The starting design was a 121-residue nanobody set against a DUF5615 domain-containing protein from the Bacteroidota/Chlorobiota group.

Target: MKILLDENLPKKLKADFGTEHEVKTVRDMGWLGKKNGEILGLIVFNGFDYFVTIDKNLRFQQNLDRIELKIFLLLAKNNRRETLQVLVEKIKERIQEGNLQKLNEIS

Starting nanobody: QVQLVESGGGLVQAGGSLRLSCAASGYTNGNYLMGWFRQAPGKEREGVAAMLLRNGEELYADSVKGRFTISRDKGKNTVYLQMDSLKPEDTATYYCAAFYVDPSGRFYIHWGQGTQVTVSS

The predicted pose of the binder on its target:
Amino acid sequence: MKILLDENLPKKLKADFGTEHEVKTVRDMGWLGKKNGEILGLIVFNGFDYFVTIDKNLRFQQNLDRIELKIFLLLAKNNRRETLQVLVEKIKERIQEGNLQKLNEIS
Amino acid sequence: QVQLVESGGGLVQAGGSLRLSCAASGYTNGNYLMGWFRQAPGKEREGVAAMLLRNGEELYADSVKGRFTISRDKGKNTVYLQMDSLKPEDTATYYCAAFYVDPSGRFYIHWGQGTQVTVSS
């Protein structure tokens, strides 16, 4: 599975996903400075399965059902790695369970 | 409402060429990526070629680099896909897509109806 981490997430969070997933950051992809609308298109074009973000202002219309992308919105008090590590374990459990929605809130 | 109209598909022999066009109408402010995806029966829709409309940056799937060229009409929201050196594996329904953000900050993906490209050996 291919996972994109939003730019505001700590780089060390990549390791918390383990080795079963291909994890990239916005920085890894060279997408720093792209506009949010460009980022969505780039994510879909490059075939990412999941996008992980802490941005609560993210909104979609329902036409995402024609693509396989699913989004994890982390509901956390801060973006520190030790806070987010717990949520990453929950993401990994949700992926293994299946039955994901297009937007999945993780707290 | 954004509407996307594709044209230019058809049947062609391997090694041949086709040119697809996609015209967008409706809301165009905030269009950030416009391009082409394809879907063969039983497969997922995959990106083929696209353009970032802000700066003209071009994107290509590895499988089409050097054979396909994306371009656009200046002053219009129309993109073209020139497909050269076509192979049977390029056979698919080709969909135009536009990715944009409306003034309220909501993300949209619009798809055209699709045009069939069939490459025979």

The nanobody's CDR loops and framework covered the target helix running from Asn36 to Phe45, while CDR3 also reached the stretch around target Phe60 and Asn63. Numbering is sequential along each chain, not by an antibody scheme. All structures and outcomes here were computed, not measured. Each design was built from the best so far, called the reference.

## Design 1: Y32E, Y108F

The model said Y32E with Y108F left binding about the same. Binder Glu32 gained hydrogen bonds to the backbone of target Gly37 and Glu38, while position 108 lost contact with target Gln61. Gain and loss may have cancelled, and neither change was kept.

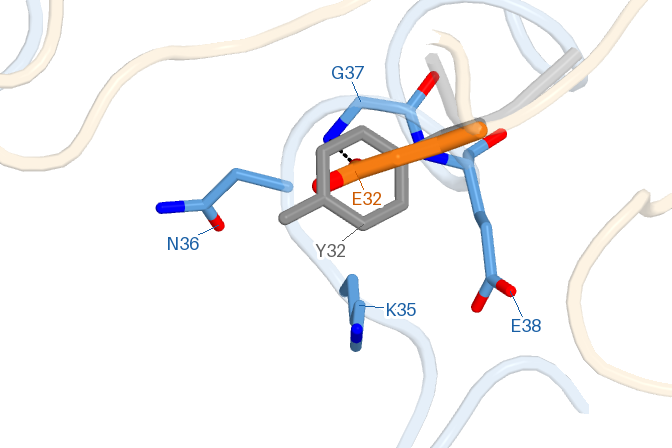
Y32E beside target Lys35 to Glu38, with the old side chain gray, the new one orange and target residues blue. The close-ups each come from a single predicted structure, whose polar contacts are dashed; a bond that most other predictions lack is treated as absent in the text.

## Design 2: Y32E, F99V

Against the target, the Y32E/F99V variant was predicted to perform worse than the reference. Binder Phe99 had touched target Leu40, Gly41 and Val44, but the smaller valine reached only Gly41. The new glutamate also sat near target Glu38, a possible source of repulsion.

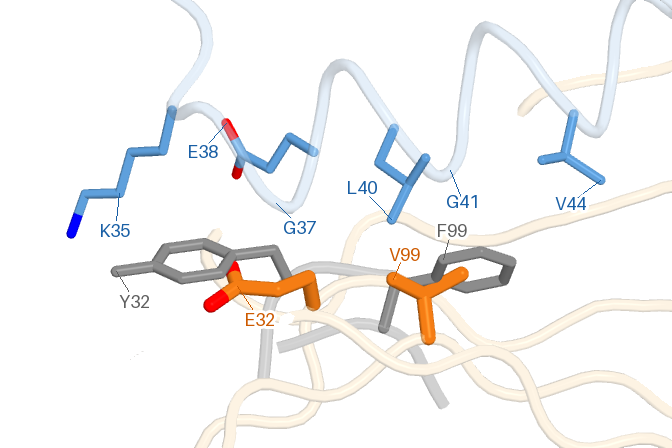
F99V and Y32E with target Glu38, Leu40, Gly41 and Val44.

## Design 3: G105W, R106W, I109N, H110L

The binder with G105W, R106W, I109N and H110L was a comparable predicted hit to the reference, which stayed. The tryptophans met target Asn36, Phe60 and Gln61, perhaps offsetting binder Ile109's lost hydrophobic contacts with target Leu40 and Leu64.

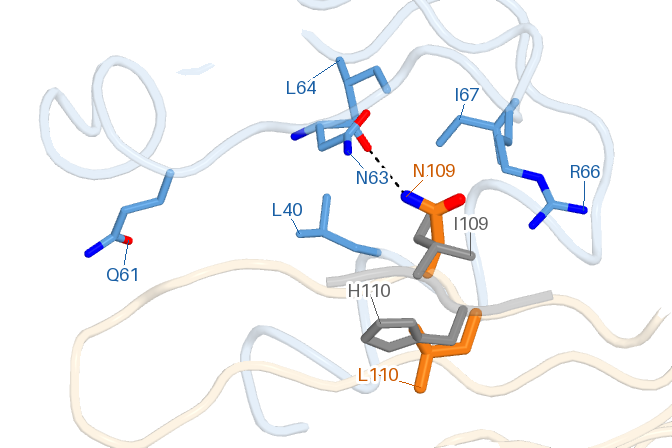
I109N and H110L near target Leu40, Asn63, Leu64 and Ile67.

## Design 4: L33F, F99V, F107P, Y108F

Together, L33F, F99V, F107P and Y108F improved predicted binding, giving a new reference. Binder Phe33 lay against target Gly41 and Phe45, and binder Val99 against target Gly37 and Leu40. Proline, which has no backbone NH, gave up hydrogen bonds with target Arg59 and Gln61 but accepted one from Asn63.

F99V had been part of a losing pair, so its neighbours may matter, but no single change can take the credit.

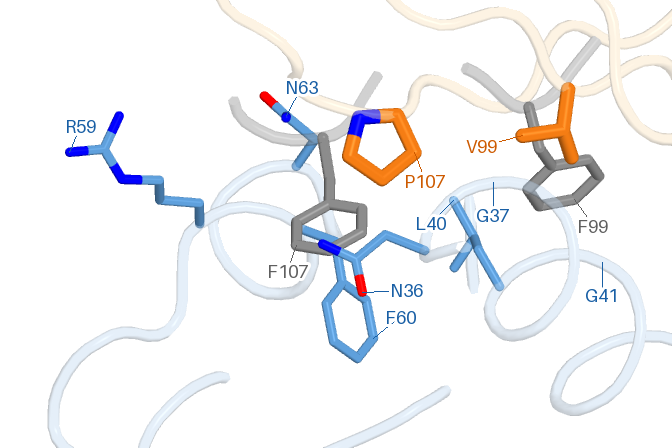
F107P and F99V facing target Gly37, Leu40, Phe60 and Asn63.

## Design 5: Y32F, L52S

According to the model, Y32F with L52S greatly weakened the interface. Position 32 kept its partners, but binder Ser52 exchanged leucine's packing against target Lys34, Glu38 and Leu42 for a hydrogen bond to Glu38. That lost nonpolar cover seems the likelier cause.

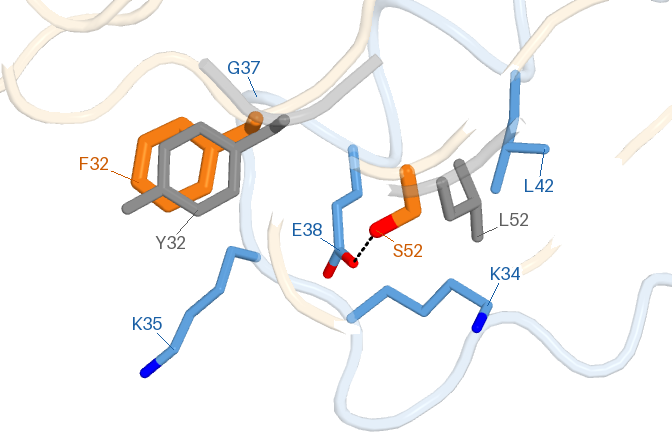
Y32F and L52S near target Lys34, Glu38 and Leu42.

## Design 6: R54N, S104W

The R54N/S104W variant performed on par with the reference in the model and was not kept. Binder Arg54's salt bridge to target Glu38 vanished, and the tryptophan found no lasting partner, suggesting that the bridge was dispensable.

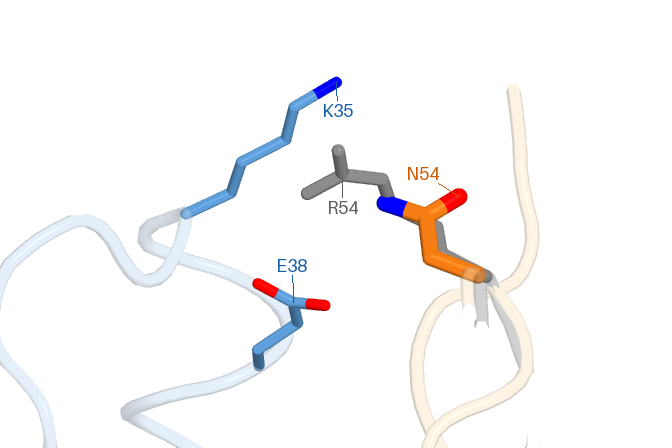
R54N beside target Lys35 and Glu38.

## Design 7: R106Y, P107Y

With R106Y and P107Y, the binder was a comparable hit by prediction, so the reference stood. Binder Tyr106 leaned on target Arg59 and Gln61. Its neighbour Tyr107 restored backbone hydrogen bonds to both but lost target Leu40, apparently an even trade.

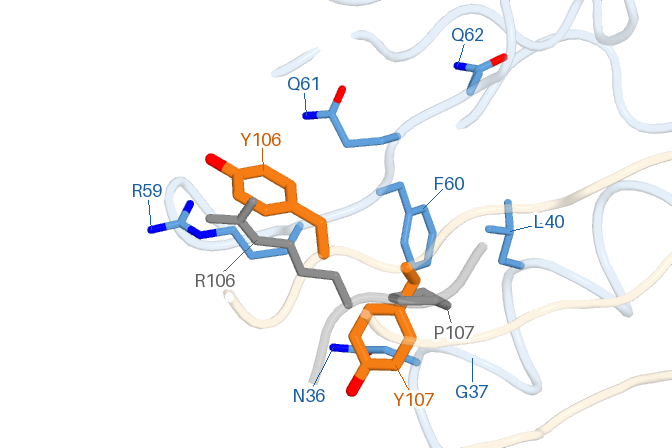
P107Y and R106Y with target Leu40 and Arg59 to Gln62.

## Design 8: A50K, P107L

The computed effect of A50K with P107L was to reduce binding. Binder Lys50 hydrogen-bonded to the backbone of target Val44 and Phe45, but the nanobody shifted, and its Phe37 came away from target Phe45. Lysine may have been too long for that spot, though the leucine could share the blame.

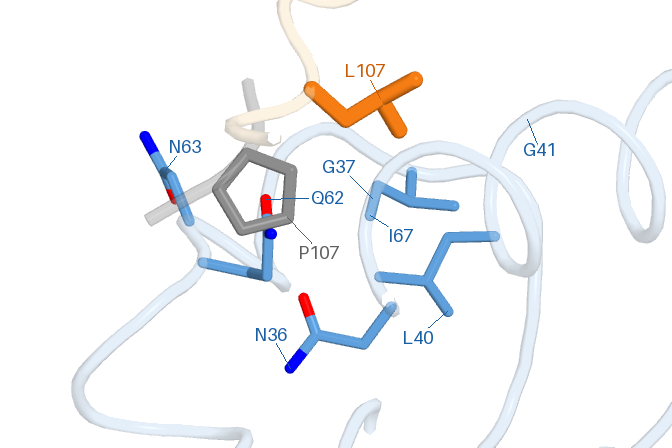
P107L among target Gly37, Leu40, Gln62 and Ile67.

## Design 9: R54K, F108T

The model said R54K with F108T left the interface about as strong, and the reference stayed. Despite its charge, binder Lys54 did not preserve the salt bridge to target Glu38. Binder Thr108 touched target Arg66 and made a backbone hydrogen bond to target Asn63.

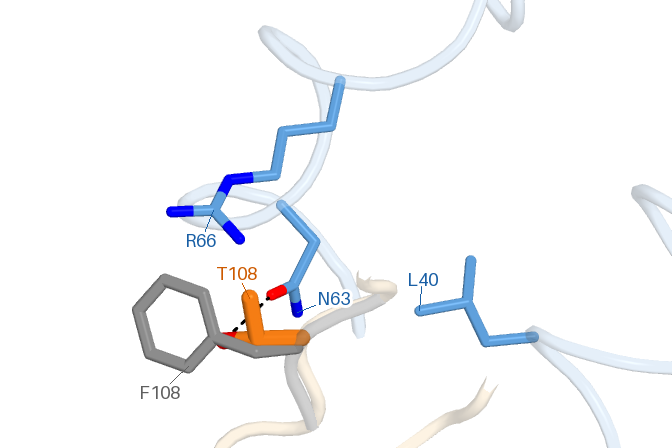
F108T near target Leu40, Asn63 and Arg66.

## Design 10: Y32E, M34L

The Y32E/M34L variant was predicted to outperform the reference and replaced it. Binder Glu32 gave up tyrosine's contact with target Glu38 and hydrogen-bonded to the backbone of target Gly37. Carboxylates often suit the exposed NH groups at the start of a helix.

Still, Y32E had brought no gain in earlier combinations, so context probably mattered. Binder Leu34 stayed off the target but may have helped indirectly.

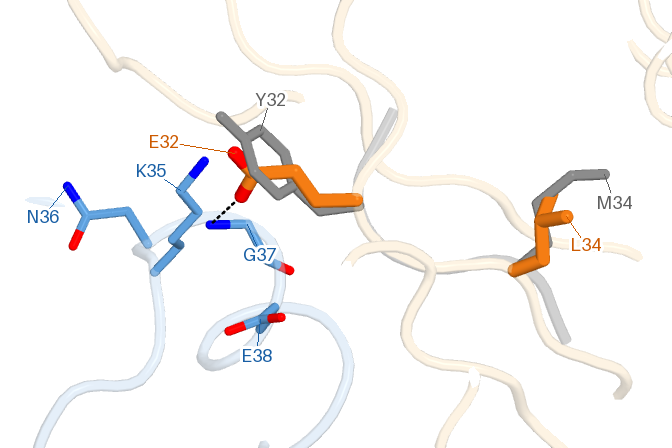
Y32E and M34L with target Lys35 to Glu38.

## Design 11: E32Y, P107F

The binder with E32Y and P107F was a weaker predicted hit. Restoring these starting residues removed the hydrogen bond to target Gly37 and proline's contacts with target Leu40, Gln62 and Asn63. Renewed backbone pairing with target Arg59 and Gln61 apparently did not compensate.

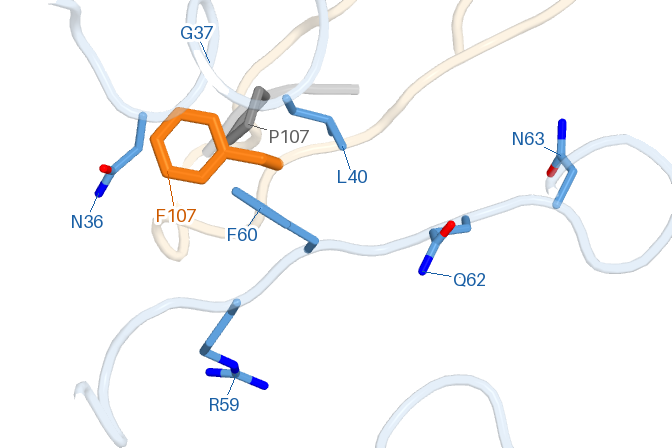
P107F near target Leu40, Arg59, Phe60 and Asn63.

## Design 12: E32Y, I109P

Relative to the reference, E32Y with I109P reduced predicted binding. Binder Pro109 still touched target Ile67 but lost the backbone hydrogen bond to target Asn63. The bond to target Gly37 disappeared again, hinting that binder Glu32 mattered in both setbacks.

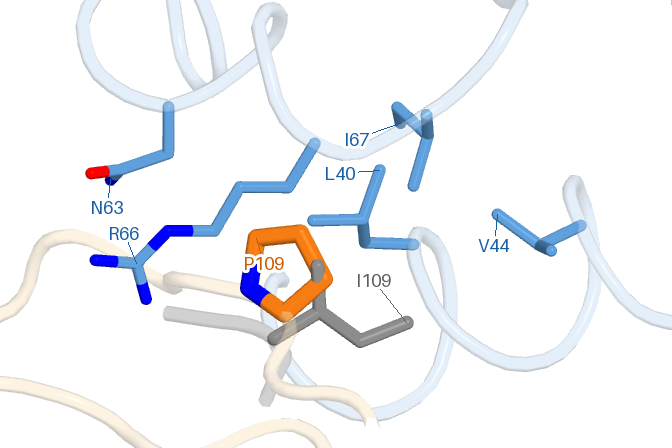
I109P among target Leu40, Asn63, Arg66 and Ile67.

## Design 13: L52Y, R54K, L59H, P107Y

In the model, L52Y, R54K, L59H and P107Y sharply weakened the interface. Binder position 52 lost target Lys34 and Leu42, position 54 its salt bridge, and position 59 target Phe45. R54K and P107Y had been tolerated in other combinations, which casts suspicion on replacing the leucines.

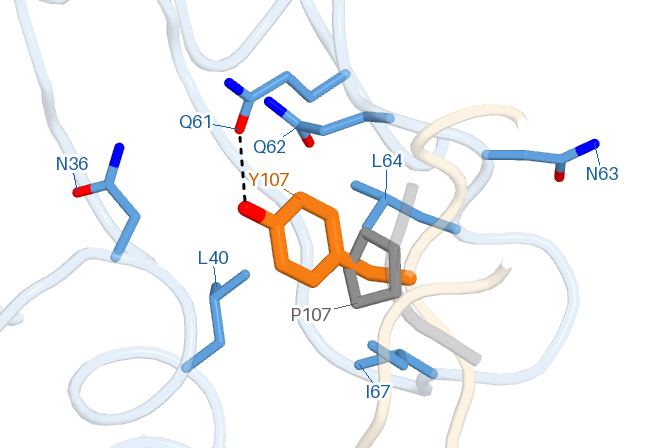
P107Y near target Asn36, Leu40 and Asn63, with the old binder laid onto the new pose.

## Design 14: F33D, P107Q

The F33D/P107Q variant was predicted to perform far worse than the reference. It could not be placed reliably, so its contacts are unknown. Binder Phe33 had covered target Gly41, where burying a charge would plausibly be costly, though losing the proline may also have hurt.

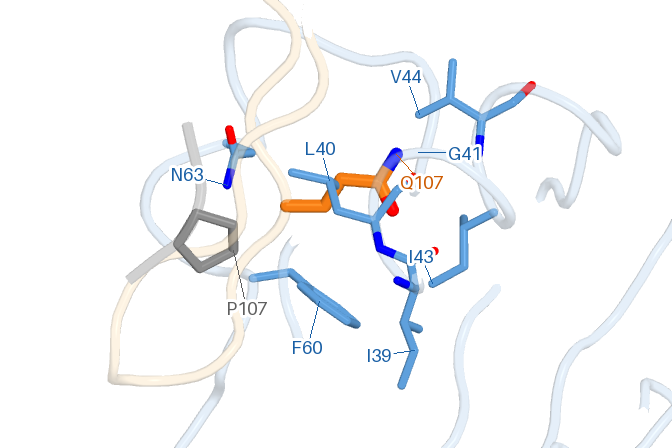
P107Q laid onto the earlier design's pose, near target Leu40, Phe60 and Asn63.

## Design 15: F33M, V101D, P107L, F108L

Carrying F33M, V101D, P107L and F108L, the binder was a far weaker predicted hit. Its Asp101 gained a salt bridge to target Arg59, but position 107 lost its hydrogen bonds to target Gln62 and Asn63, and position 108 its packing against target Gln62 and Arg66. Binder Glu32's hydrogen bond went too, and these losses probably outweighed the bridge.

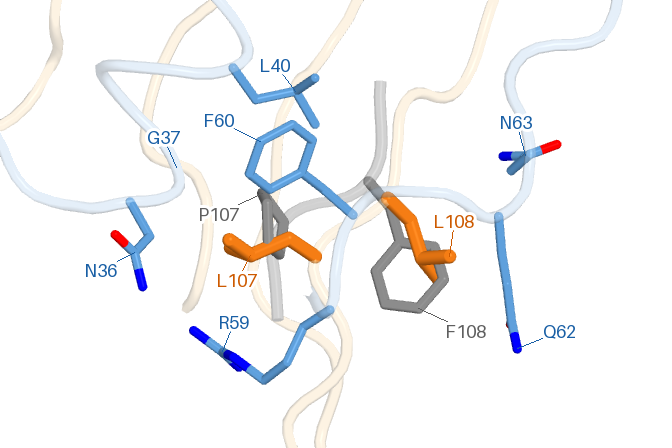
P107L and F108L with target Phe60, Gln62 and Asn63.

## Design 16: D102N, S104G

The modelled effect of D102N with S104G was to improve binding, and this became the reference. Neither position held steady contact with the target, before or after, although binder Pro107 now reached target Gly37. The contacts explain little here; glycine may have let the loop settle differently.

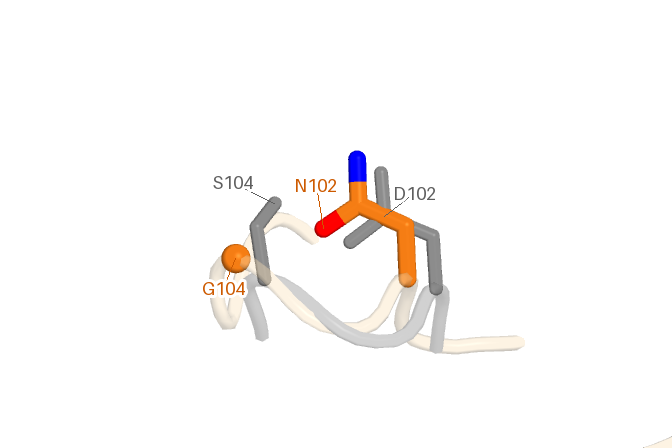
D102N and S104G, with no target residue close enough to draw.

## Design 17: F33R, R106V

The model said F33R with R106V severely weakened the interface, and it found no trustworthy placement. Valine could not supply binder Arg106's hydrogen bonds to target Asn57, Leu58 and Gln62. As with F33D, a charge had also replaced the ring over target Gly41, suggesting that this patch suits neither sign.

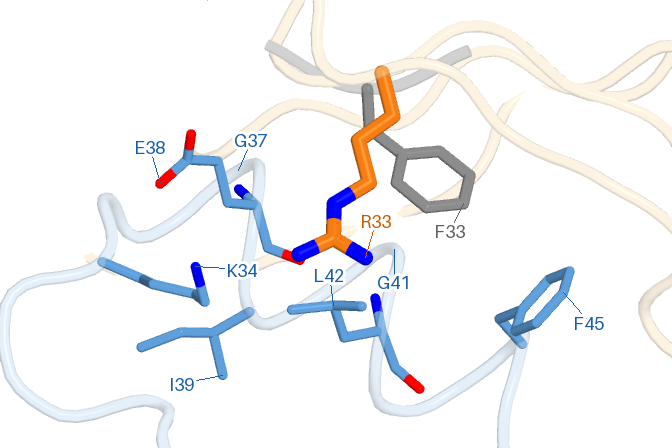
F33R laid onto the earlier design's pose, near target Gly41, Leu42 and Phe45.

## Design 18: R106H, I109L

Against the target, the R106H/I109L variant had worse predicted binding than the reference. Binder Leu109 kept the backbone hydrogen bonds to target Asn63 and Arg66, whereas the shorter histidine only grazed target Gln62. Losing arginine's hydrogen bonds was the likelier cost, although earlier references lacking them had tolerated its replacement.

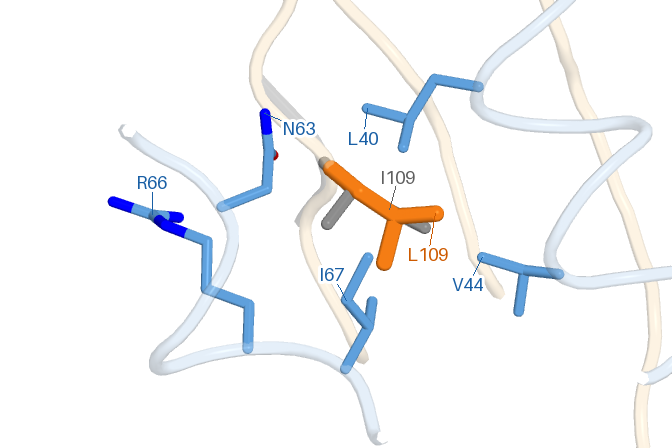
I109L among target Val44, Asn63, Arg66 and Ile67.

## What the predictions favor

Design 16 was best overall, with far better predicted binding than the start and a confidently modelled interface. It carried Y32E, L33F, M34L, F99V, D102N, S104G, F107P and Y108F.

Final nanobody: QVQLVESGGGLVQAGGSLRLSCAASGYTNGNEFLGWFRQAPGKEREGVAAMLLRNGEELYADSVKGRFTISRDKGKNTVYLQMDSLKPEDTATYYCAAVYVNPGGRPFIHWGQGTQVTVSS

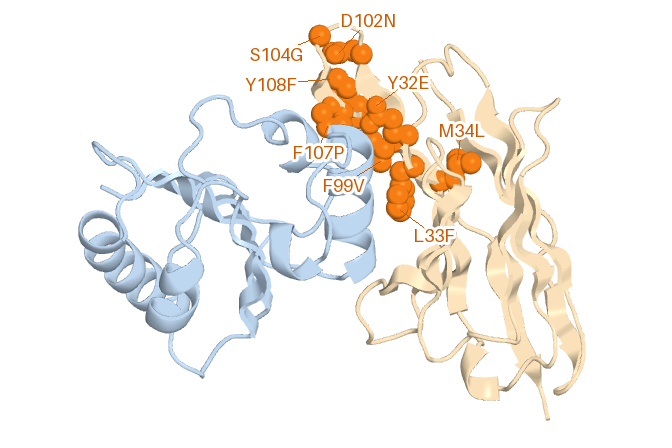
The final complex, with the target pale blue, the binder pale orange and side chains that differ from the start as orange spheres.

The predictions favor nonpolar cover for the target helix, supplied by binder Phe33, Phe37, Ala50, Leu52, Leu59, Val99 and Trp111. Around that core they favor hydrogen bonds: binder Glu32 to target Gly37, binder Arg106 to the target's Asn57 region, and the backbone of binder Pro107 and Ile109 to target Gln62, Asn63 and Arg66. Binder Asn102 and Gly104 were favored as a pair without steady contact, while Arg54's salt bridge looked optional.

Because changes came in groups, each preference is an inference. On that basis, the predictions argue against a charge at binder position 33, a long charged side chain at 50, polar replacements for the leucines at 52 and 59, and CDR3 changes that give up backbone hydrogen bonds without replacing them.